The target is translation initiation factor 1A from Saccharolobus islandicus.

Target sequence: MPKKDRAQEAPSRDVPKPEEGQTICVVKKMLGGDHLVVLCMDGKERLARIPGKIRKKMWMREGDVVLVGIWDFQPNRCDILYKYGNDEIKRLVNENIISREVIDQLRG

Starting binder: QRNREILERLADFLLDLAKRNFGVDSPEFIRMGRELMEEYARAGRSDDDFVDEFIRRFREYRQ

This is the structural model for those sequences.
Amino acid sequence: MPKKDRAQEAPSRDVPKPEEGQTICVVKKMLGGDHLVVLCMDGKERLARIPGKIRKKMWMREGDVVLVGIWDFQPNRCDILYKYGNDEIKRLVNENIISREVIDQLRG
Amino acid sequence: QRNREILERLADFLLDLAKRNFGVDSPEFIRMGRELMEEYARAGRSDDDFVDEFIRRFREYRQ
Repeated sequence: MPKKDRAQEAPSRDVPKPEEGQTICVVKKMLGGDHLVVLCMDGKERLARIPGKIRKKMWMREGDVVLVGIWDFQPNRCDILYKYGNDEIKRLVNENIISREVIDQLRG
Repeated sequence: QRNREILERLADFLLDLAKRNFGVDSPEFIRMGRELMEEYARAGRSDDDFVDEFIRRFREYRQ
């Protein structure tokens, strides 16, 4: 029996996923200025920078799930690239990019 | 100044990170990190500049 499944071939492509040199982290602490502490899915804490262009558009708070770009040759530093909303987090989990269990553990 | 408070928090985090991830916690290195923070706070320099210089010195210290 055919259903509308023929019209459901367009997955959302708007949710950024980690590329080479990127990872997903949770915001742990606001340090002030352009910097925060993130805890990433590899278990490492990093010093994250909010680029000035993004700072005006982005409200950051503890527990936010973010995409970061890790600095070449300074792997303890990263830049915030994107903040995920709740629907987007569900998408990442459904696509097995990160598990809910890992997110919960990073959030503490 | 408010900038000083930010630099203090950054210095605290960076010194702790050096200790936890690399075992670097000599009094000499800790003193360097604190003195660098004081210098930048006094000069009104940005947190971005402080972080860059701290990490440069950390990498040299390890070598």

All structures and binding changes here come from computer prediction, not from laboratory measurement.

## Mutant 1

Problem: Say we engineer Asn21Thr/Val51His into the binder. Asn21 (helix 1) hydrogen-bonds to target Asn76, and Val51 (helix 3) rests against target His35 and Leu47. Is the prediction a gain, a loss, or no real change in binding?

Solution: A large loss, so the starting design remains the baseline. No reliable complex emerges, leaving the new contacts unknown. Histidine may be too bulky and polar beside target Leu47, though either swap could be responsible.

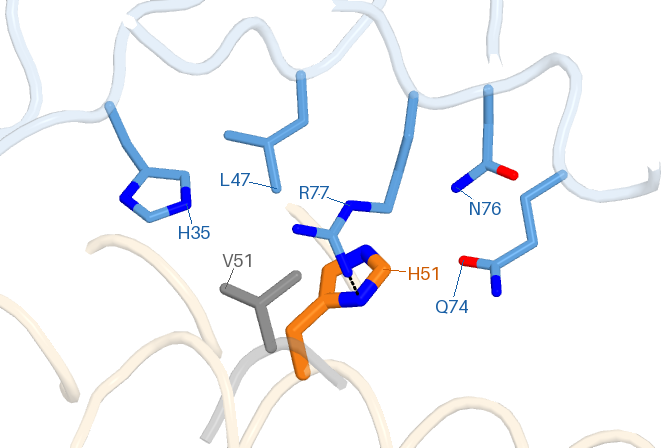
Val51His, with the old side chain gray, the new one orange, and target residues including His35 and Leu47 blue. Only one of the repeated predictions is pictured each time, with dashes for its possible hydrogen bonds; the description keeps to bonds found in a majority of the models.

## Mutant 2

Problem: Does Phe13Val/Val51Ile favour or disfavour binding? Phe13 (helix 1) covers target Leu31, Val37 and Leu47, while Val51 meets target His35 and Leu47.

Solution: It disfavours predicted binding. Both swaps preserve hydrophobic character, and with the binder's placement uncertain, contacts cannot explain the loss.

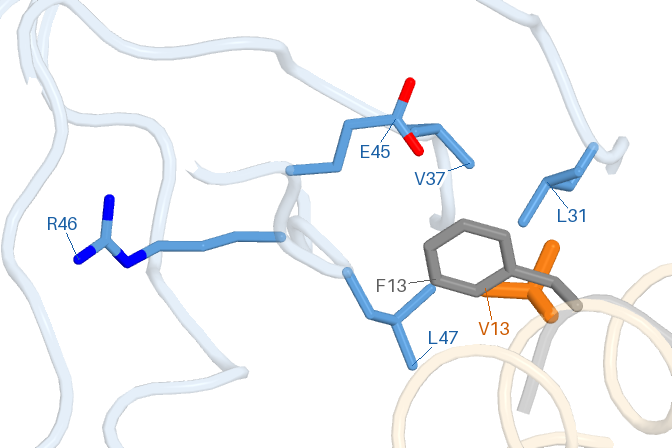
Phe13Val, shown with target Leu31, Val37 and Leu47.

## Mutant 3

Problem: What happens to affinity with Arg20Tyr/Val51Tyr? Arg20 (helix 1) forms a salt bridge with target Glu45, and Val51 touches target His35 and Leu47.

Solution: Predicted affinity falls sharply, and no dependable pose is found. Tyrosine cannot supply the charge at position 20 and probably crowds position 51.

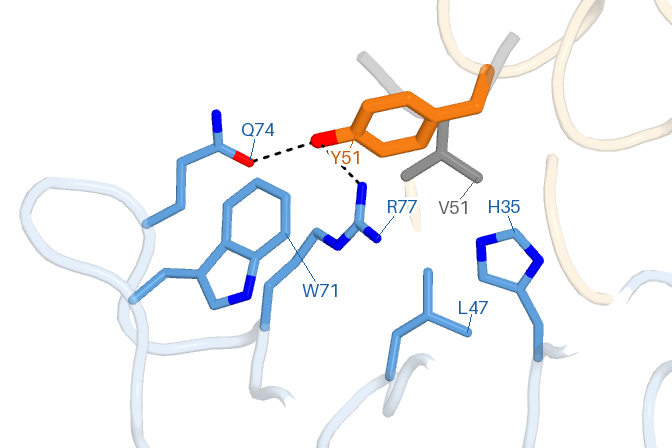
Val51Tyr, shown with target His35, Leu47 and Trp71.

## Mutant 4

Problem: Phe13Met/Arg59Met replaces the ring lying on target Leu31, Val37 and Leu47, and a helix 3 arginine that hydrogen-bonds to target Phe73's backbone. True or false: mutant and baseline bind about equally?

Solution: False; the mutant is predicted to bind worse, with no clear placement. Losing the arginine's hydrogen bond, or gaining a flexible chain at position 13, may contribute.

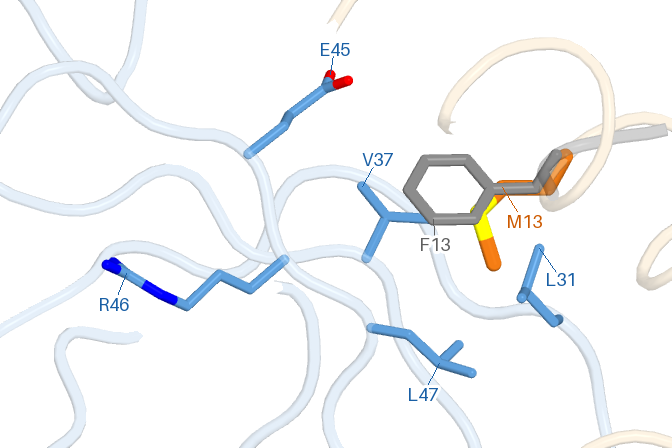
Phe13Met, shown with target Leu31, Val37 and Leu47.

## Mutant 5

Problem: Suppose we make Leu17Thr/Asn21Gln in helix 1, where Leu17 leans on target Asn76 and Asn21 hydrogen-bonds to it. Gain, loss, or no real change?

Solution: A predicted loss. The new contacts are unresolved, but threonine suits helices less well than leucine, and the longer glutamine might misplace the hydrogen bond.

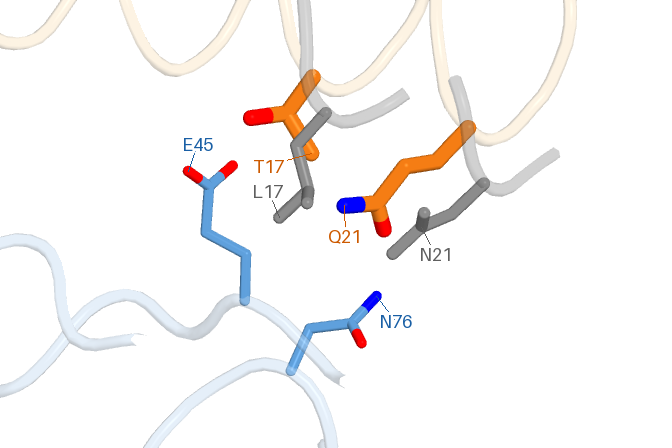
Leu17Thr/Asn21Gln, shown with target Glu45 and Asn76.

## Mutant 6

Problem: Comment on whether Asp47Glu/Val51Ile favours binding. Binder Asp47 (helix 3) hydrogen-bonds to target His35 and the backbone of target Asp34, close to that residue's negative charge. Val51 touches target His35 and Leu47.

Solution: It favours predicted binding and becomes the baseline. Glu47 keeps both hydrogen bonds and the nearby like charge, while adding packing against target Gly33 and Asp34. Ile51 retains valine's contacts and also reaches target Arg77. Elsewhere, binder Phe13 leaves target Leu31, and binder Asp48 is no longer near target Asp34. Slightly larger side chains may fill the interface better, though neither swap can be credited alone.

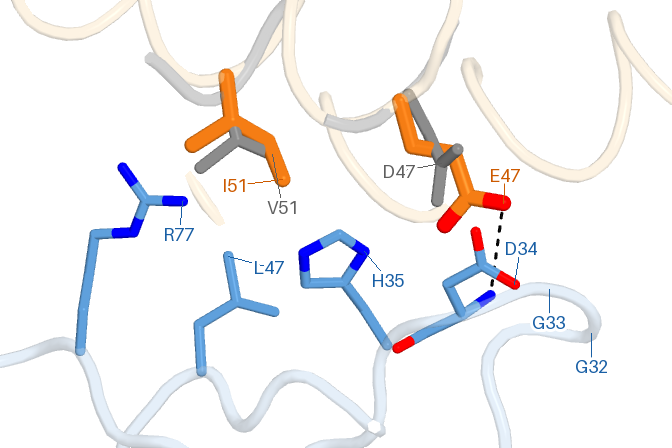
Asp47Glu/Val51Ile, shown with target Gly33, Asp34, His35, Leu47 and Arg77.

## Mutant 7

Problem: How does affinity respond to Ile6Arg/Ile51Val? Ile6 (helix 1) lies against target Gly32 and Gly33, and Ile51 against target His35, Leu47 and Arg77.

Solution: Computed affinity drops steeply, without a trustworthy pose. Charged arginine may fit poorly against the glycine loop, while valine may give up the reach to target Arg77.

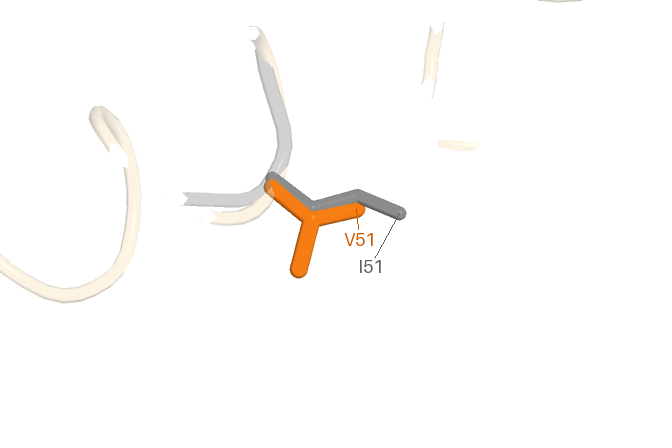
Ile51Val, with the previous binder superimposed on the new pose.

## Mutant 8

Problem: Ile6Arg/Arg9Asn alters two helix 1 residues. Ile6 covers target Gly32 and Gly33, while Arg9 lies along target Leu31 and hydrogen-bonds to its backbone. True or false: binding stays about the same?

Solution: False; modelled binding is far worse, and the placement is uncertain. Arg6 is again suspect, and asparagine is probably too short to replace Arg9.

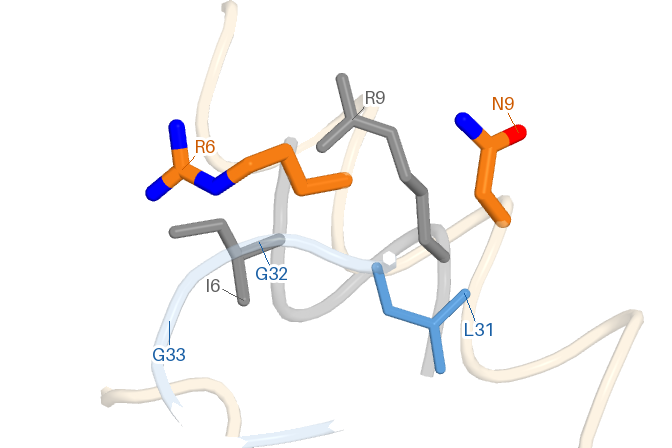
Ile6Arg/Arg9Asn, shown with target Leu31, Gly32 and Gly33.

## Mutant 9

Problem: Say we introduce Phe13Val/Phe58Met. Phe13 now touches target Val37, Arg46 and Leu47, while Phe58 (helix 3) has no consistent target contact. Gain, loss, or no real change?

Solution: A predicted gain, and both swaps join the baseline. Val13 sits against target Leu31 and Val37, Met58 likewise lacks a consistent contact, and binder Leu17 no longer rests on target Asn76. Valine may let helix 1 settle closer to target Leu31. Yet mutant 2 also carries Val13 and Ile51 and loses, so their success appears to depend on Glu47, Met58 or both.

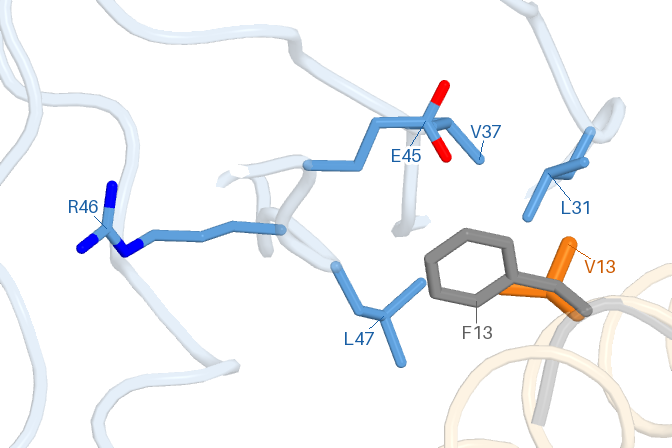
Phe13Val, shown with target Leu31, Val37, Arg46 and Leu47.

## Mutant 10

Problem: Is Arg9Met/Ile51Trp favourable for binding? Arg9 touches target Leu31 and hydrogen-bonds to its backbone, and Ile51 meets target His35, Leu47 and Arg77.

Solution: It strongly disfavours predicted binding, leaving no convincing complex. Methionine's side chain cannot donate that hydrogen bond, and tryptophan is probably too large.

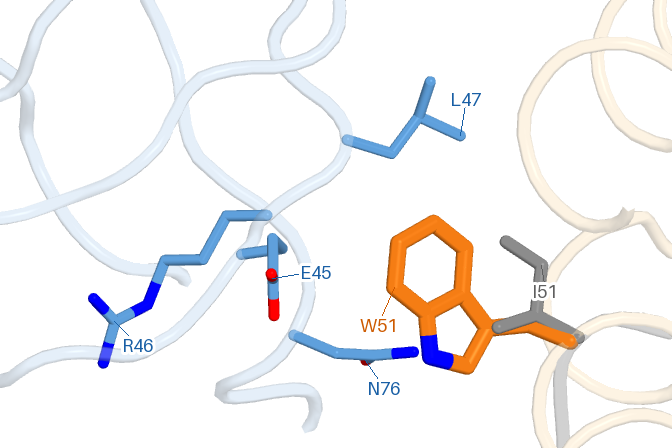
Ile51Trp, with target Glu45, Arg46, Leu47 and Asn76 and the previous binder overlaid on the new pose.

## Mutant 11

Problem: What does Glu47Gln/Ile51Asp do to affinity? Binder Glu47 touches target Gly33 and hydrogen-bonds to target Asp34 and His35. Ile51 contacts target His35, Leu47 and Arg77.

Solution: Expected affinity falls greatly, and the contacts cannot be assigned. Glutamine should ease repulsion from target Asp34, but burying aspartate against target Leu47 plausibly costs much more.

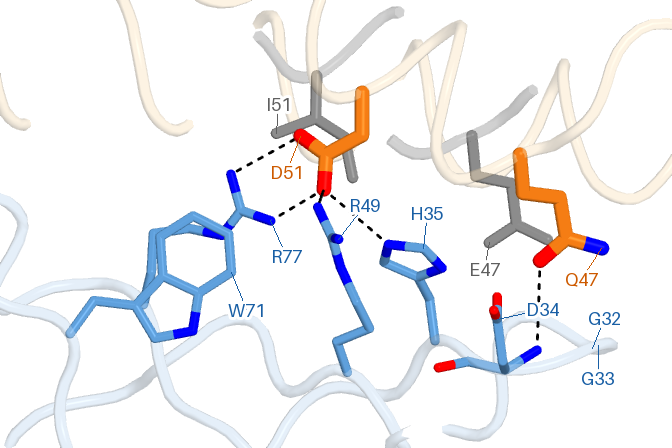
Glu47Gln/Ile51Asp, shown with target Gly33, Asp34, His35 and Arg77.

## Mutant 12

Problem: Arg9Trp/Ile51Asp replaces the arginine bonded to target Leu31's backbone and the isoleucine on target His35, Leu47 and Arg77. True or false: it binds about as well as the baseline?

Solution: False; predicted binding is much weaker, with no settled pose. Asp51 again puts charge at a hydrophobic contact, and tryptophan may not reproduce arginine's hydrogen bond.

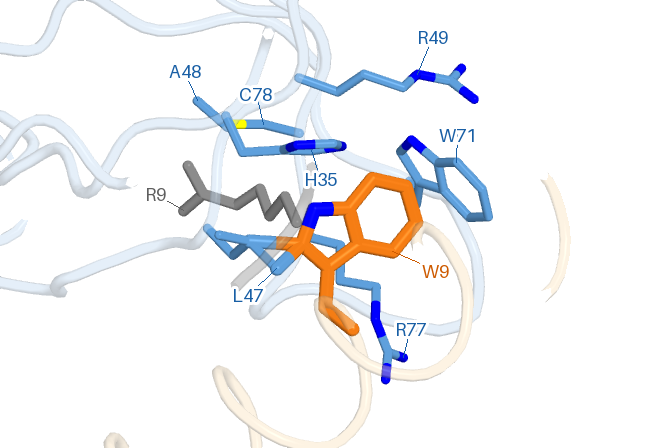
Arg9Trp, with target His35, Leu47, Trp71 and Arg77 and the previous binder overlaid on the new pose.

## Mutant 13

Problem: Suppose we build Arg2His/Asp48Trp. Arg2 (helix 1) makes no regular target contact, while Asp48 (helix 3) now hydrogen-bonds to target His35. Gain, loss, or no real change?

Solution: A large predicted loss, with the geometry unresolved. Replacing a small hydrogen-bond acceptor with a bulky ring seems the likelier cause, although His2 cannot be excluded.

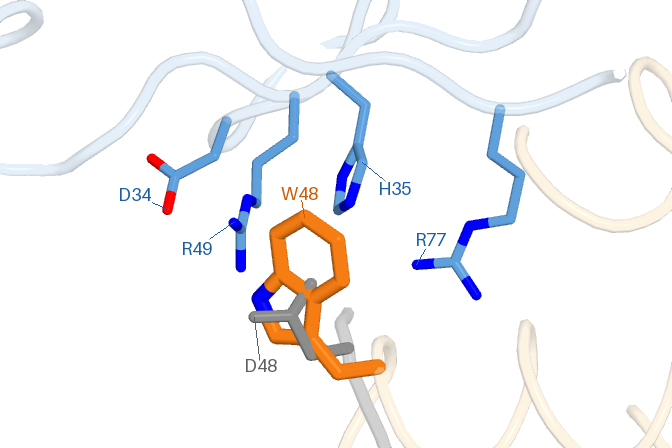
Asp48Trp, shown with target Asp34, His35, Arg49 and Arg77.

## Mutant 14

Problem: Does Ile6Gln/Leu14Ile favour or disfavour binding? Ile6 covers target Gly32 and Gly33, and Leu14 (helix 1) only grazes target Leu47.

Solution: It heavily disfavours modelled binding, and no reliable placement results. Glutamine, like arginine, may be too polar for position 6, while isoleucine at 14 could disturb the binder's own packing.

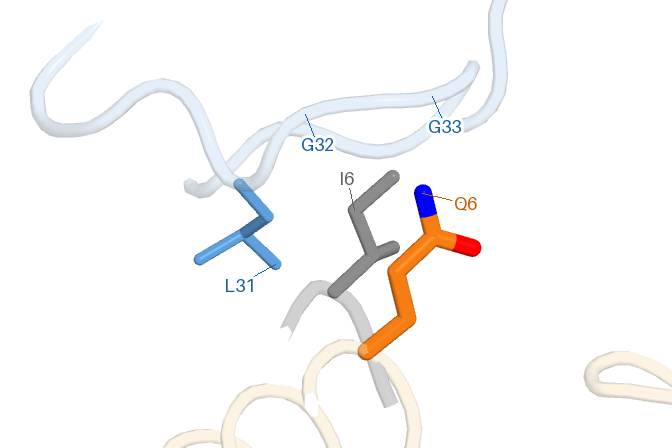
Ile6Gln, shown with target Leu31, Gly32 and Gly33.

## Mutant 15

Problem: What happens to affinity with Arg20Lys/Asn21His? Arg20 pairs with target Glu45, and Asn21 now only brushes target Asn76.

Solution: Predicted affinity rises slightly, and both swaps enter the baseline. Lys20 keeps the salt bridge, while His21 makes marginal contact with target Glu45 and Asn76. Conserving the charge probably makes lysine acceptable, but the contacts do not clearly explain the gain.

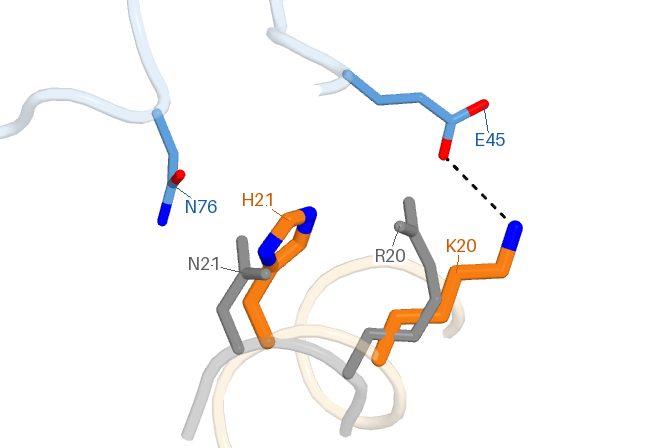
Arg20Lys/Asn21His, shown with target Glu45 and Asn76.

## Mutant 16

Problem: Arg9Leu/Val13Phe replaces the arginine bonded to target Leu31's backbone and the valine on target Leu31 and Val37. True or false: mutant and baseline bind about equally?

Solution: False; computed binding is far worse, and the baseline stands. The pose is uncertain, but leucine's side chain cannot make the hydrogen bond, and phenylalanine may no longer suit this version of the binder.

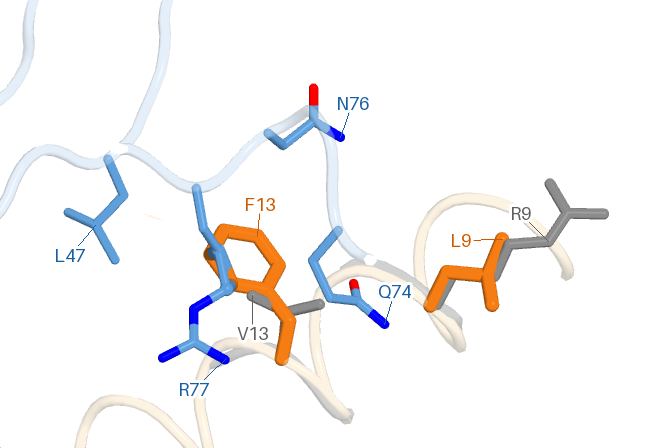
Arg9Leu/Val13Phe, with target Leu47, Gln74, Asn76 and Arg77 and the previous binder overlaid on the new pose.

## What the target wants

The best design is mutant 15, which carries Phe13Val/Arg20Lys/Asn21His/Asp47Glu/Val51Ile/Phe58Met. It is predicted to bind far better than the start, with moderate confidence in its interface.

Final binder: QRNREILERLADVLLDLAKKHFGVDSPEFIRMGRELMEEYARAGRSEDDFIDEFIRRMREYRQ

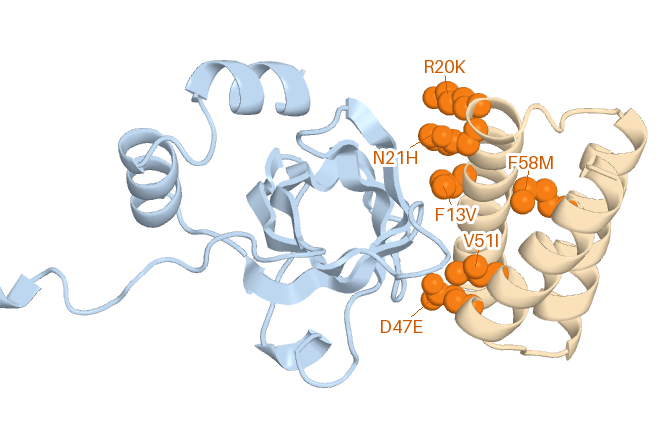
The final complex, with the target pale blue, the binder pale orange, and side chains that differ from the start as orange spheres.

On binder helix 1, the predictions favour hydrophobic Ile6 against target Gly32 and Gly33, Arg9 bonded to target Leu31's backbone, and a positive charge at position 20 facing target Glu45. Between them, Leu10, which is never varied, rests on target Leu47. Compact Val13 suits target Leu31 and Val37, at least in a binder carrying Glu47 and Met58.

On helix 3, they favour Glu47 hydrogen-bonding to target Asp34's backbone, with both Glu47 and Asp48 engaging target His35. Position 51 appears to need a modest aliphatic side chain, such as isoleucine, against target His35 and Leu47. Asp52, also never varied, forms a salt bridge with target Arg77.

The predictions argue against rings or negative charge at binder position 51, polar residues at 6, tryptophan at 48, and replacing Arg9. Because every mutant pairs two swaps, each of these preferences remains an inference.